Scientist: The binder covers a broad surface of a phage virion morphogenesis protein from bacteria, spanning helices, strands and the loops between them.

The target sequence is: MNKEFDELTGILKDLANLQGSELLTRANSNMASTLLKDIEDCFENESDAKGNKWAKRKDKKDHKLLFNTGDLGNHWDTKADNKGFFVFNNRGKSKSGFSYGLSHQFGSKNGIPARPFLPIKGETIQNAELNDEIKEKLLKELENTIKRALKISK

The starting minibinder, 70 residues long, is: NRIEDLIVFIKIMIESLEEEIEEYEKKGKGFYSEELDELRRNGRPVVPVMSAEDRLEVAERILKELEEMQ

Co-folded model of the target and the binder:
């Protein structure tokens, strides 16, 4: 195999990698949007990702304590690139640094009941994994995005 | 040949994902970006990322479908 053929093969591989990177970025963006919708539905339905209703409020209806719902339910952002995506909340902490978002997700020893809105399994955010239902949904979105972009018909 | 071109493209994507897995193993699990790690350390509600292994499985499934079309 001569030098010119090897150089051409390298150029073609570089171009394919660039196209793959753009496709993966698009797929990750689509998956982030899908995940964000599921999180927003939890707040809309007052339920976890599996459809289990959140605990009813036992105290006075103090919207500051549980949900100043405009704070926690509305300040979600996404980021996506070719290596992945993540969905995060720009709030979820008090001015004193208390993480009320995670306290609602997992519950707290101080009597805050769990009202999950992240479609995760695990007891801490550091060890959390996507639950199986959302993972399957996102993997299907990834597959569909790739197939549509490459025009692979079923 | 279109099917053959698509196979080459998917194989290259698979190689990229395999390189990502090797890099991840070298740096340890859970590290994807400084921004994600900072959000986790600060206790922000953040959803964990989907692994490169999971994405690789999807790419391999697509490759198998393409090879069956030949």

How do they fit together?

Colleague: The binder's first and third helices lie against target helices, while its second helix and the following loop cover the strands. All the structures are computed, and every effect on binding is judged from those models rather than measured.

Scientist: With the starting design as the reference, is V47I favourable or unfavourable for binding?

Colleague: Strongly unfavourable, as predicted. The binder's loop residue Val47 sits against target Leu35 and Leu130, with a backbone hydrogen bond to Val87. Isoleucine keeps that bond but trades Leu130 for Ile39 and Leu118. The site may be too snug for the extra carbon.

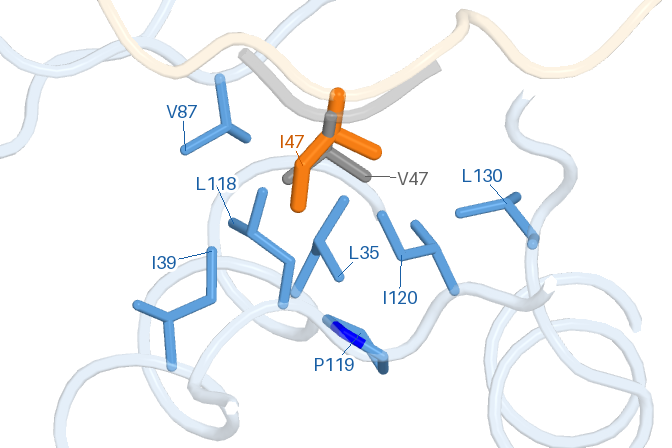
V47I, with the old side chain gray, the new one orange, and target residues including Leu35, Ile39, Leu118 and Leu130 blue. Each close-up shows one of several predicted models, with close polar atoms joined by dashes; the text follows the consensus of the predictions, so the two can differ.

Scientist: Is the N42G variant a poorer binder than the reference?

Colleague: No, it is predicted to be equivalent. This residue ends the binder's second helix and bonds to target Lys93 through its backbone, which glycine can also do. Asn42 stays.

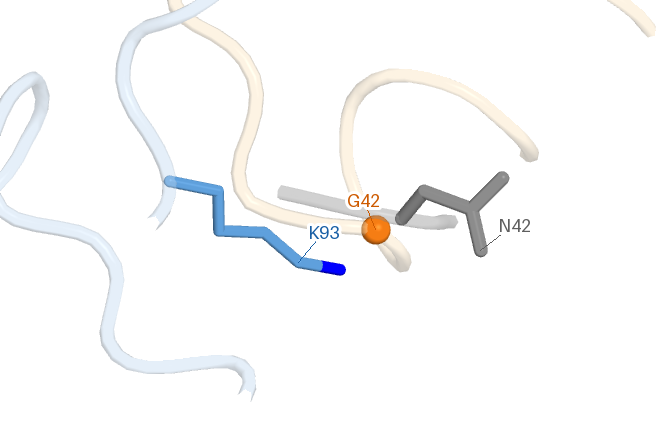
N42G beside target Lys93.

Scientist: How would L6K affect the interaction?

Colleague: It is expected to strengthen it, and this becomes the reference. In the binder's first helix, Leu6 only rests against target Leu150. Lysine keeps that contact and hydrogen bonds to the backbone of Leu150 and Lys151. A target helix ends there, so the amino group probably satisfies exposed carbonyls.

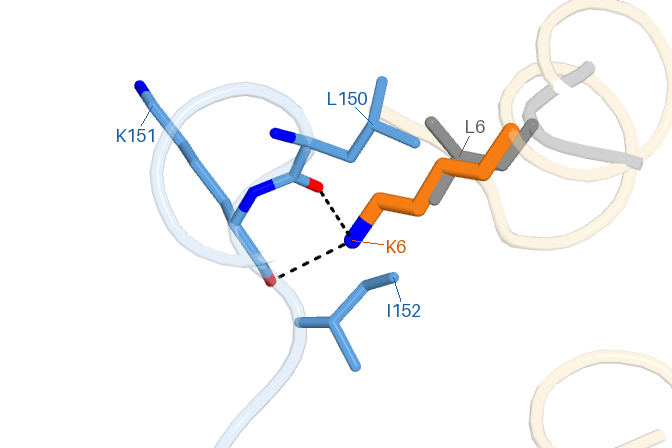
L6K with target Leu150, Lys151 and Ile152.

Scientist: Does F31W favour or disfavour binding?

Colleague: Neither; it looks neutral in the model and is not kept. Either ring at this binder loop position lies against target Lys83 and Gly84, so the larger one seems to add little.

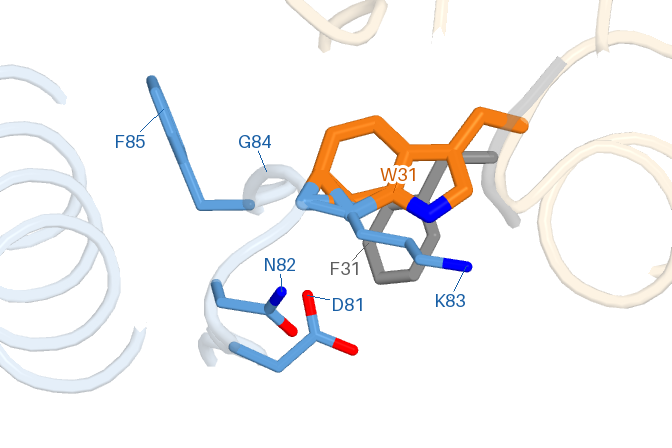
F31W beside the target stretch from Asp81 to Phe85.

Scientist: Does M13I make a poorer binder?

Colleague: No, a better one by prediction, so it joins L6K in the reference. Both side chains reach from the binder's first helix to target Leu23 and Leu24, and the contacts don't explain the gain. Perhaps the less flexible isoleucine loses less freedom on settling into this hydrophobic patch.

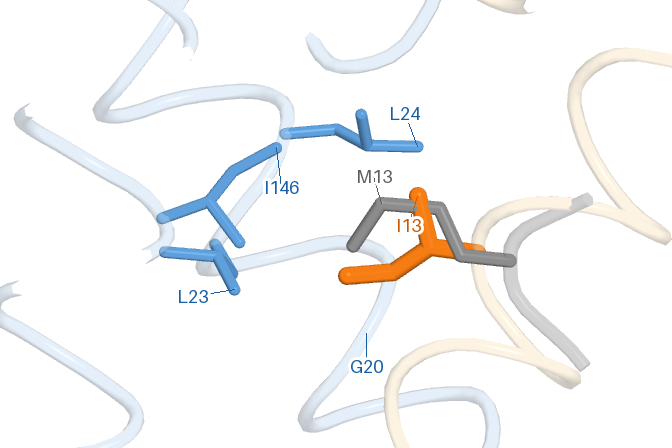
M13I with target Gly20, Leu23, Leu24 and Ile146.

Scientist: What would P45K do to the interaction?

Colleague: Its predicted strength hardly moves, so proline stays. The binder's loop residue Pro45 nestles among target Trp76, Gly101, Leu102 and Phe117. Lysine meets Leu72, Phe98 and Gly101 and bonds to the Gly97 backbone, while binder Asn42 and Gly43 lose their hydrogen bonds. Backbone pairing with target Asn89 survives, and the gains and losses may cancel.

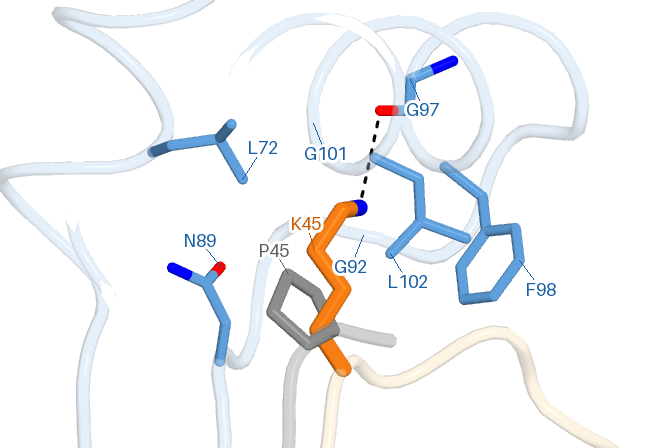
P45K with target Leu72, Asn89, Gly97, Phe98 and Gly101.

Scientist: Is R61A favourable or unfavourable?

Colleague: Neither, according to the prediction. Arg61, in the binder's third helix, forms a salt bridge with target Glu143, whereas alanine makes no lasting contact. The bridge seems dispensable, though the reference keeps it.

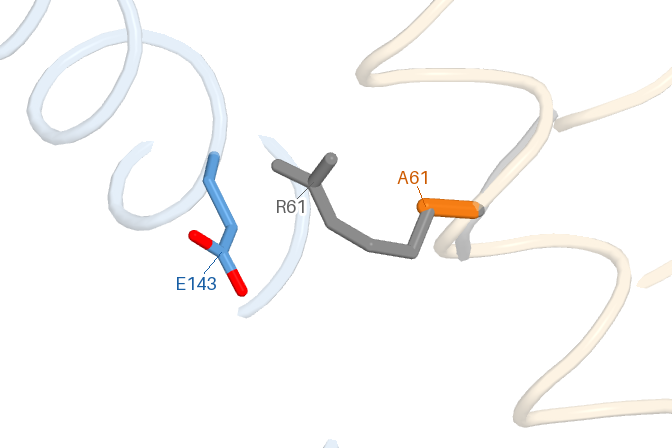
R61A opposite target Glu143.

Scientist: Is K6F/I10F a poorer binder than the reference?

Colleague: Yes, it is predicted to be far poorer. Both new rings on the binder's first helix touch target Leu150, and Phe10 also leans on target Ile146, which isoleucine only grazes. However, the hydrogen bonds from binder Lys6 vanish, and neighbouring Phe9 and Ile13 lose contacts. Lost bonding and crowding are both plausible, but this trial cannot separate the changes.

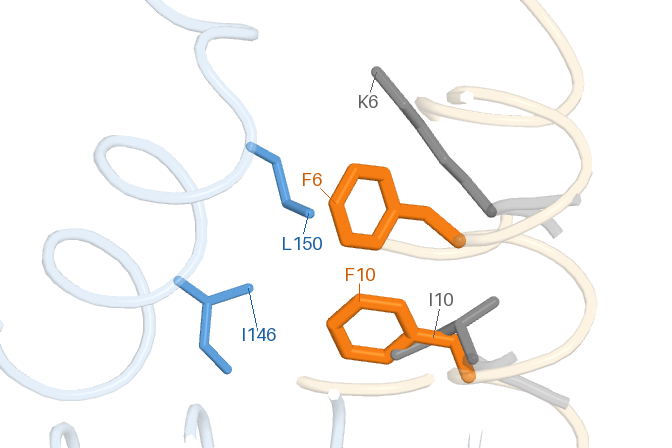
K6F/I10F near target Ile146 and Leu150, with the old binder laid onto the new pose.

Scientist: How would R61G/I62Y alter the interaction?

Colleague: It would weaken it greatly, the model suggests. In the binder's third helix, Gly61 gives up the bridge to target Glu143, and Tyr62 reaches target Leu150, which Ile62 does not. Binder Lys6 loses its hydrogen bonds there, and Leu66 leaves target Ile152. Since alanine is tolerated at 61, the missing bridge is an unlikely cause. Tyrosine may crowd the site, or glycine may loosen the helix.

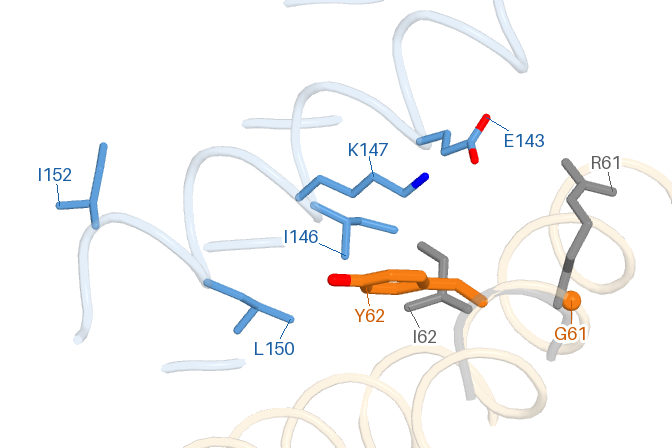
R61G/I62Y with target Glu143, Ile146, Lys147, Leu150 and Ile152.

Scientist: Is R61M good or bad for binding?

Colleague: It looks neutral in the prediction and is not carried forward. Methionine lies against target Glu143 without pairing charges, again suggesting that the salt bridge contributes little.

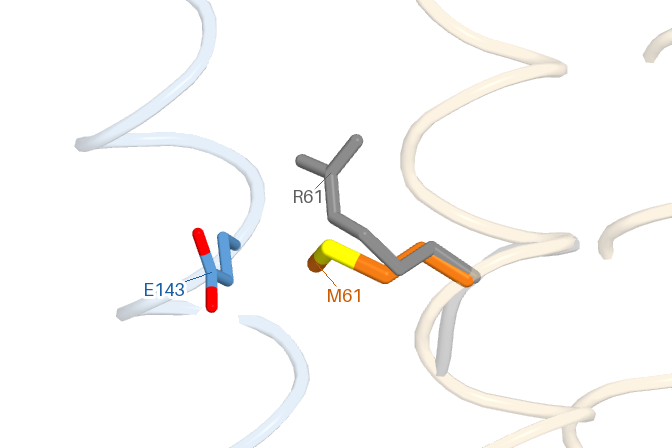
R61M beside target Glu143.

Scientist: Would the V46A variant bind more poorly?

Colleague: No, its computed binding is equivalent, and valine stays. In the binder's loop, Val46 touches target Phe88, while alanine touches both Phe86 and Phe88. A methyl group apparently suffices against these rings.

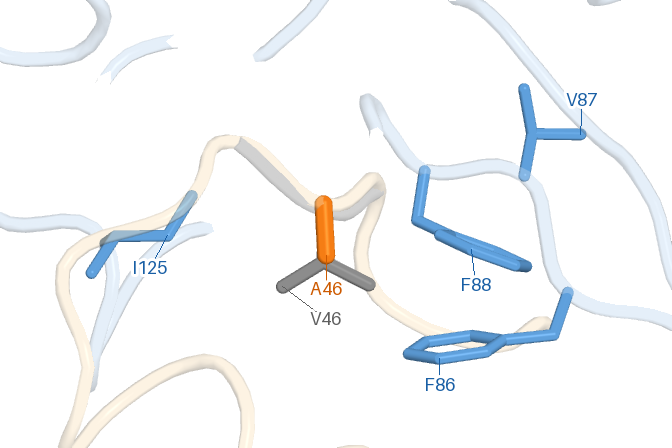
V46A with target Phe86, Val87, Phe88 and Ile125.

Scientist: How would E15Y affect binding?

Colleague: Likely not at all, going by the model, so the reference stands. Glu15 in the binder's first helix pairs with target Lys13, and tyrosine finds no steady partner. This salt bridge also seems optional.

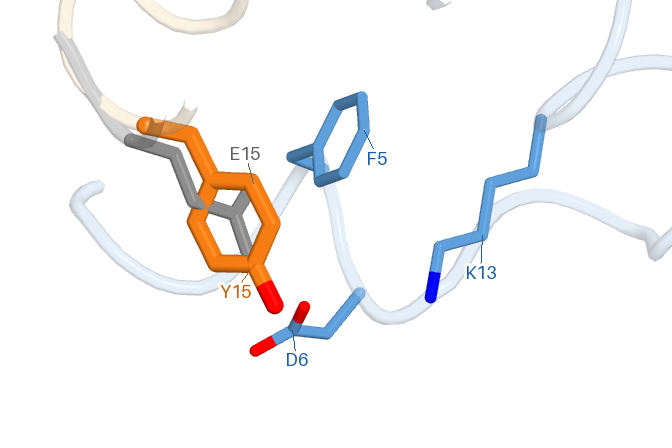
E15Y with target Phe5, Asp6 and Lys13.

Scientist: Is R44L favourable or unfavourable?

Colleague: Neither; it is predicted to be neutral and is not adopted. The binder's loop residue Arg44 rests against target Asn90, whereas leucine meets Lys93, perhaps exchanging one modest contact for another.

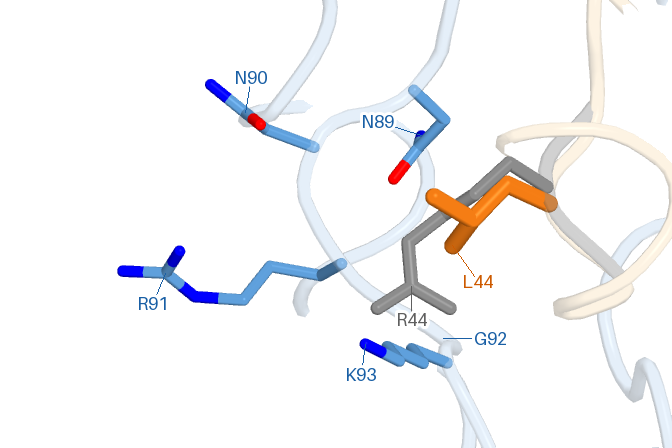
R44L beside the target stretch from Asn89 to Lys93.

Scientist: Is K6N a poorer binder than the reference?

Colleague: No, an equivalent one as modelled, so lysine remains. Asparagine still touches target Leu150 and bonds to its backbone, though the bond to Lys151 goes. That suggests hydrogen bond donation matters more here than positive charge.

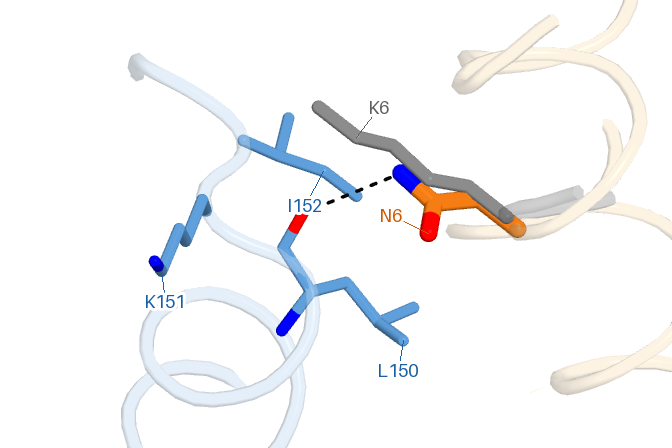
K6N with target Leu150, Lys151 and Ile152.

Scientist: What would F31A/R55M do to the interaction?

Colleague: It is predicted to strengthen it, and both changes enter the reference. In the binder's third helix, Arg55 bonds to the backbone of target Lys83 and touches Leu142. Methionine drops that bond, keeps Leu142 and adds target Met31. In the binder's loop, Ala31 retains phenylalanine's contact with target Lys83. A nonpolar residue may suit the hydrophobic surroundings of position 55 better, but neither change appears alone, so the credit belongs to the pair.

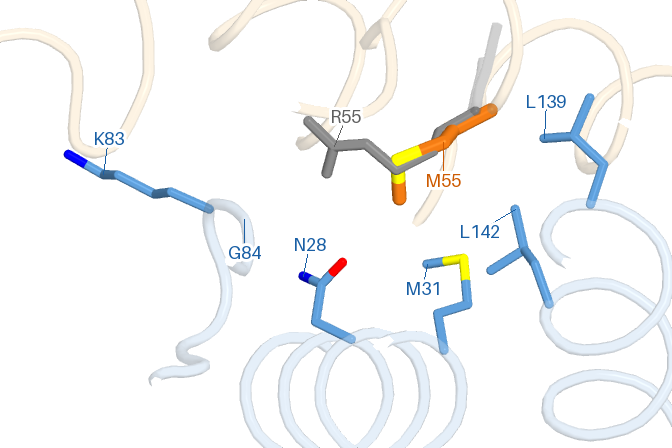
R55M with target residues including Met31, Lys83 and Leu142.

Scientist: Does E20M favour or disfavour binding?

Colleague: The prediction is neutral, and glutamate stays. Glu20 in the binder's first helix only brushes target Lys83. Methionine makes fuller contact, but apparently gains little from this polar neighbour.

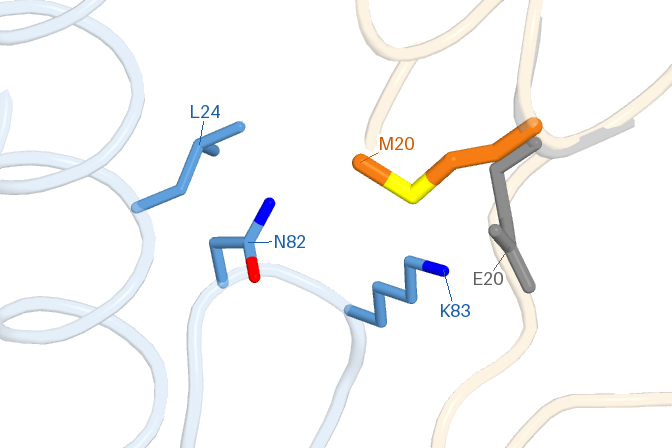
E20M with target Leu24, Asn82 and Lys83.

Scientist: Is the D54Y variant a poorer binder?

Colleague: Yes, it is expected to be poorer. Asp54 in the binder's third helix forms a salt bridge with target Lys135 and touches Leu139. Tyrosine adds Leu130 and Leu138 but loses the charge pairing, and binder Phe9 and Ile13 slip off target Leu23. This bridge may matter, or the bulky ring may shift the binder.

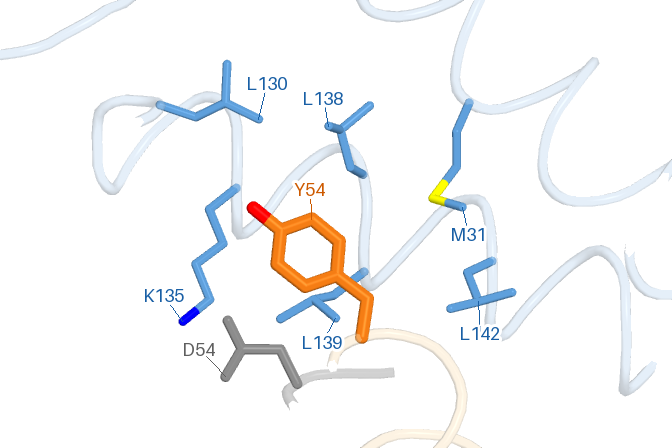
D54Y with target Leu130, Lys135, Leu138 and Leu139.

Scientist: How would N1L/P48K affect the interaction?

Colleague: It would weaken it, by prediction. The binder's first residue scarcely reaches the target in either form. Its loop residue Pro48 fits against target Ile120, Ala128 and Glu129, while lysine loses these and only skims Leu130. Losing proline's fit and rigidity is a plausible cause, though the trial does not isolate it.

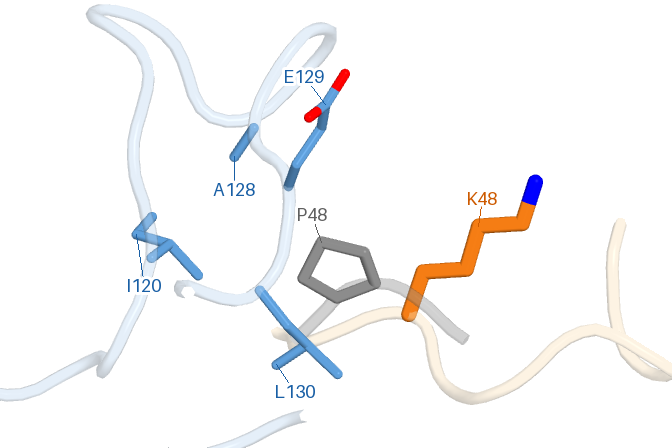
P48K with target Ile120, Ala128, Glu129 and Leu130.

Scientist: Which design comes out best overall?

Colleague: The one carrying L6K/M13I/F31A/R55M. It is predicted to bind far better than the start, and its interface is modelled with confidence.

Its sequence is: NRIEDKIVFIKIIIESLEEEIEEYEKKGKGAYSEELDELRRNGRPVVPVMSAEDMLEVAERILKELEEMQ

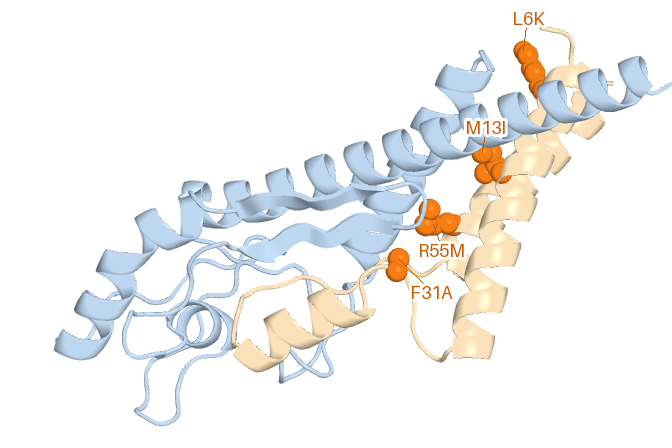
The final complex, with the target pale blue, the binder pale orange and the side chains that differ from the start as orange spheres.

Scientist: So what does this target want from a binder?

Colleague: On the binder's first helix, the predictions favour a hydrogen bond donor at 6, lysine or asparagine, facing the backbone of target Leu150. They prefer isoleucine to methionine at 13, which joins binder Phe9 on the patch around target Leu23.

In the loop after the second helix, the models pair the backbone of binder positions 45 and 47 with target Asn89 and Val87. They favour valine at 47 and probably proline at 48.

On the third helix, they favour aspartate at 54 opposite target Lys135, and methionine at 55 against target Met31 and Leu142, at least alongside binder Ala31. Binder Val58, Ile62 and Leu66 continue that nonpolar face. Binder positions 15, 20, 42, 44, 45, 46 and 61 tolerate the single changes tried, without predicted gain.

The predictions argue against extra bulk where the fit already seems close, as with isoleucine at 47 or tyrosine at 54. They also disfavour K6F/I10F and R61G/I62Y, both of which add aromatic bulk near target Leu150 and lose the hydrogen bonding to its backbone.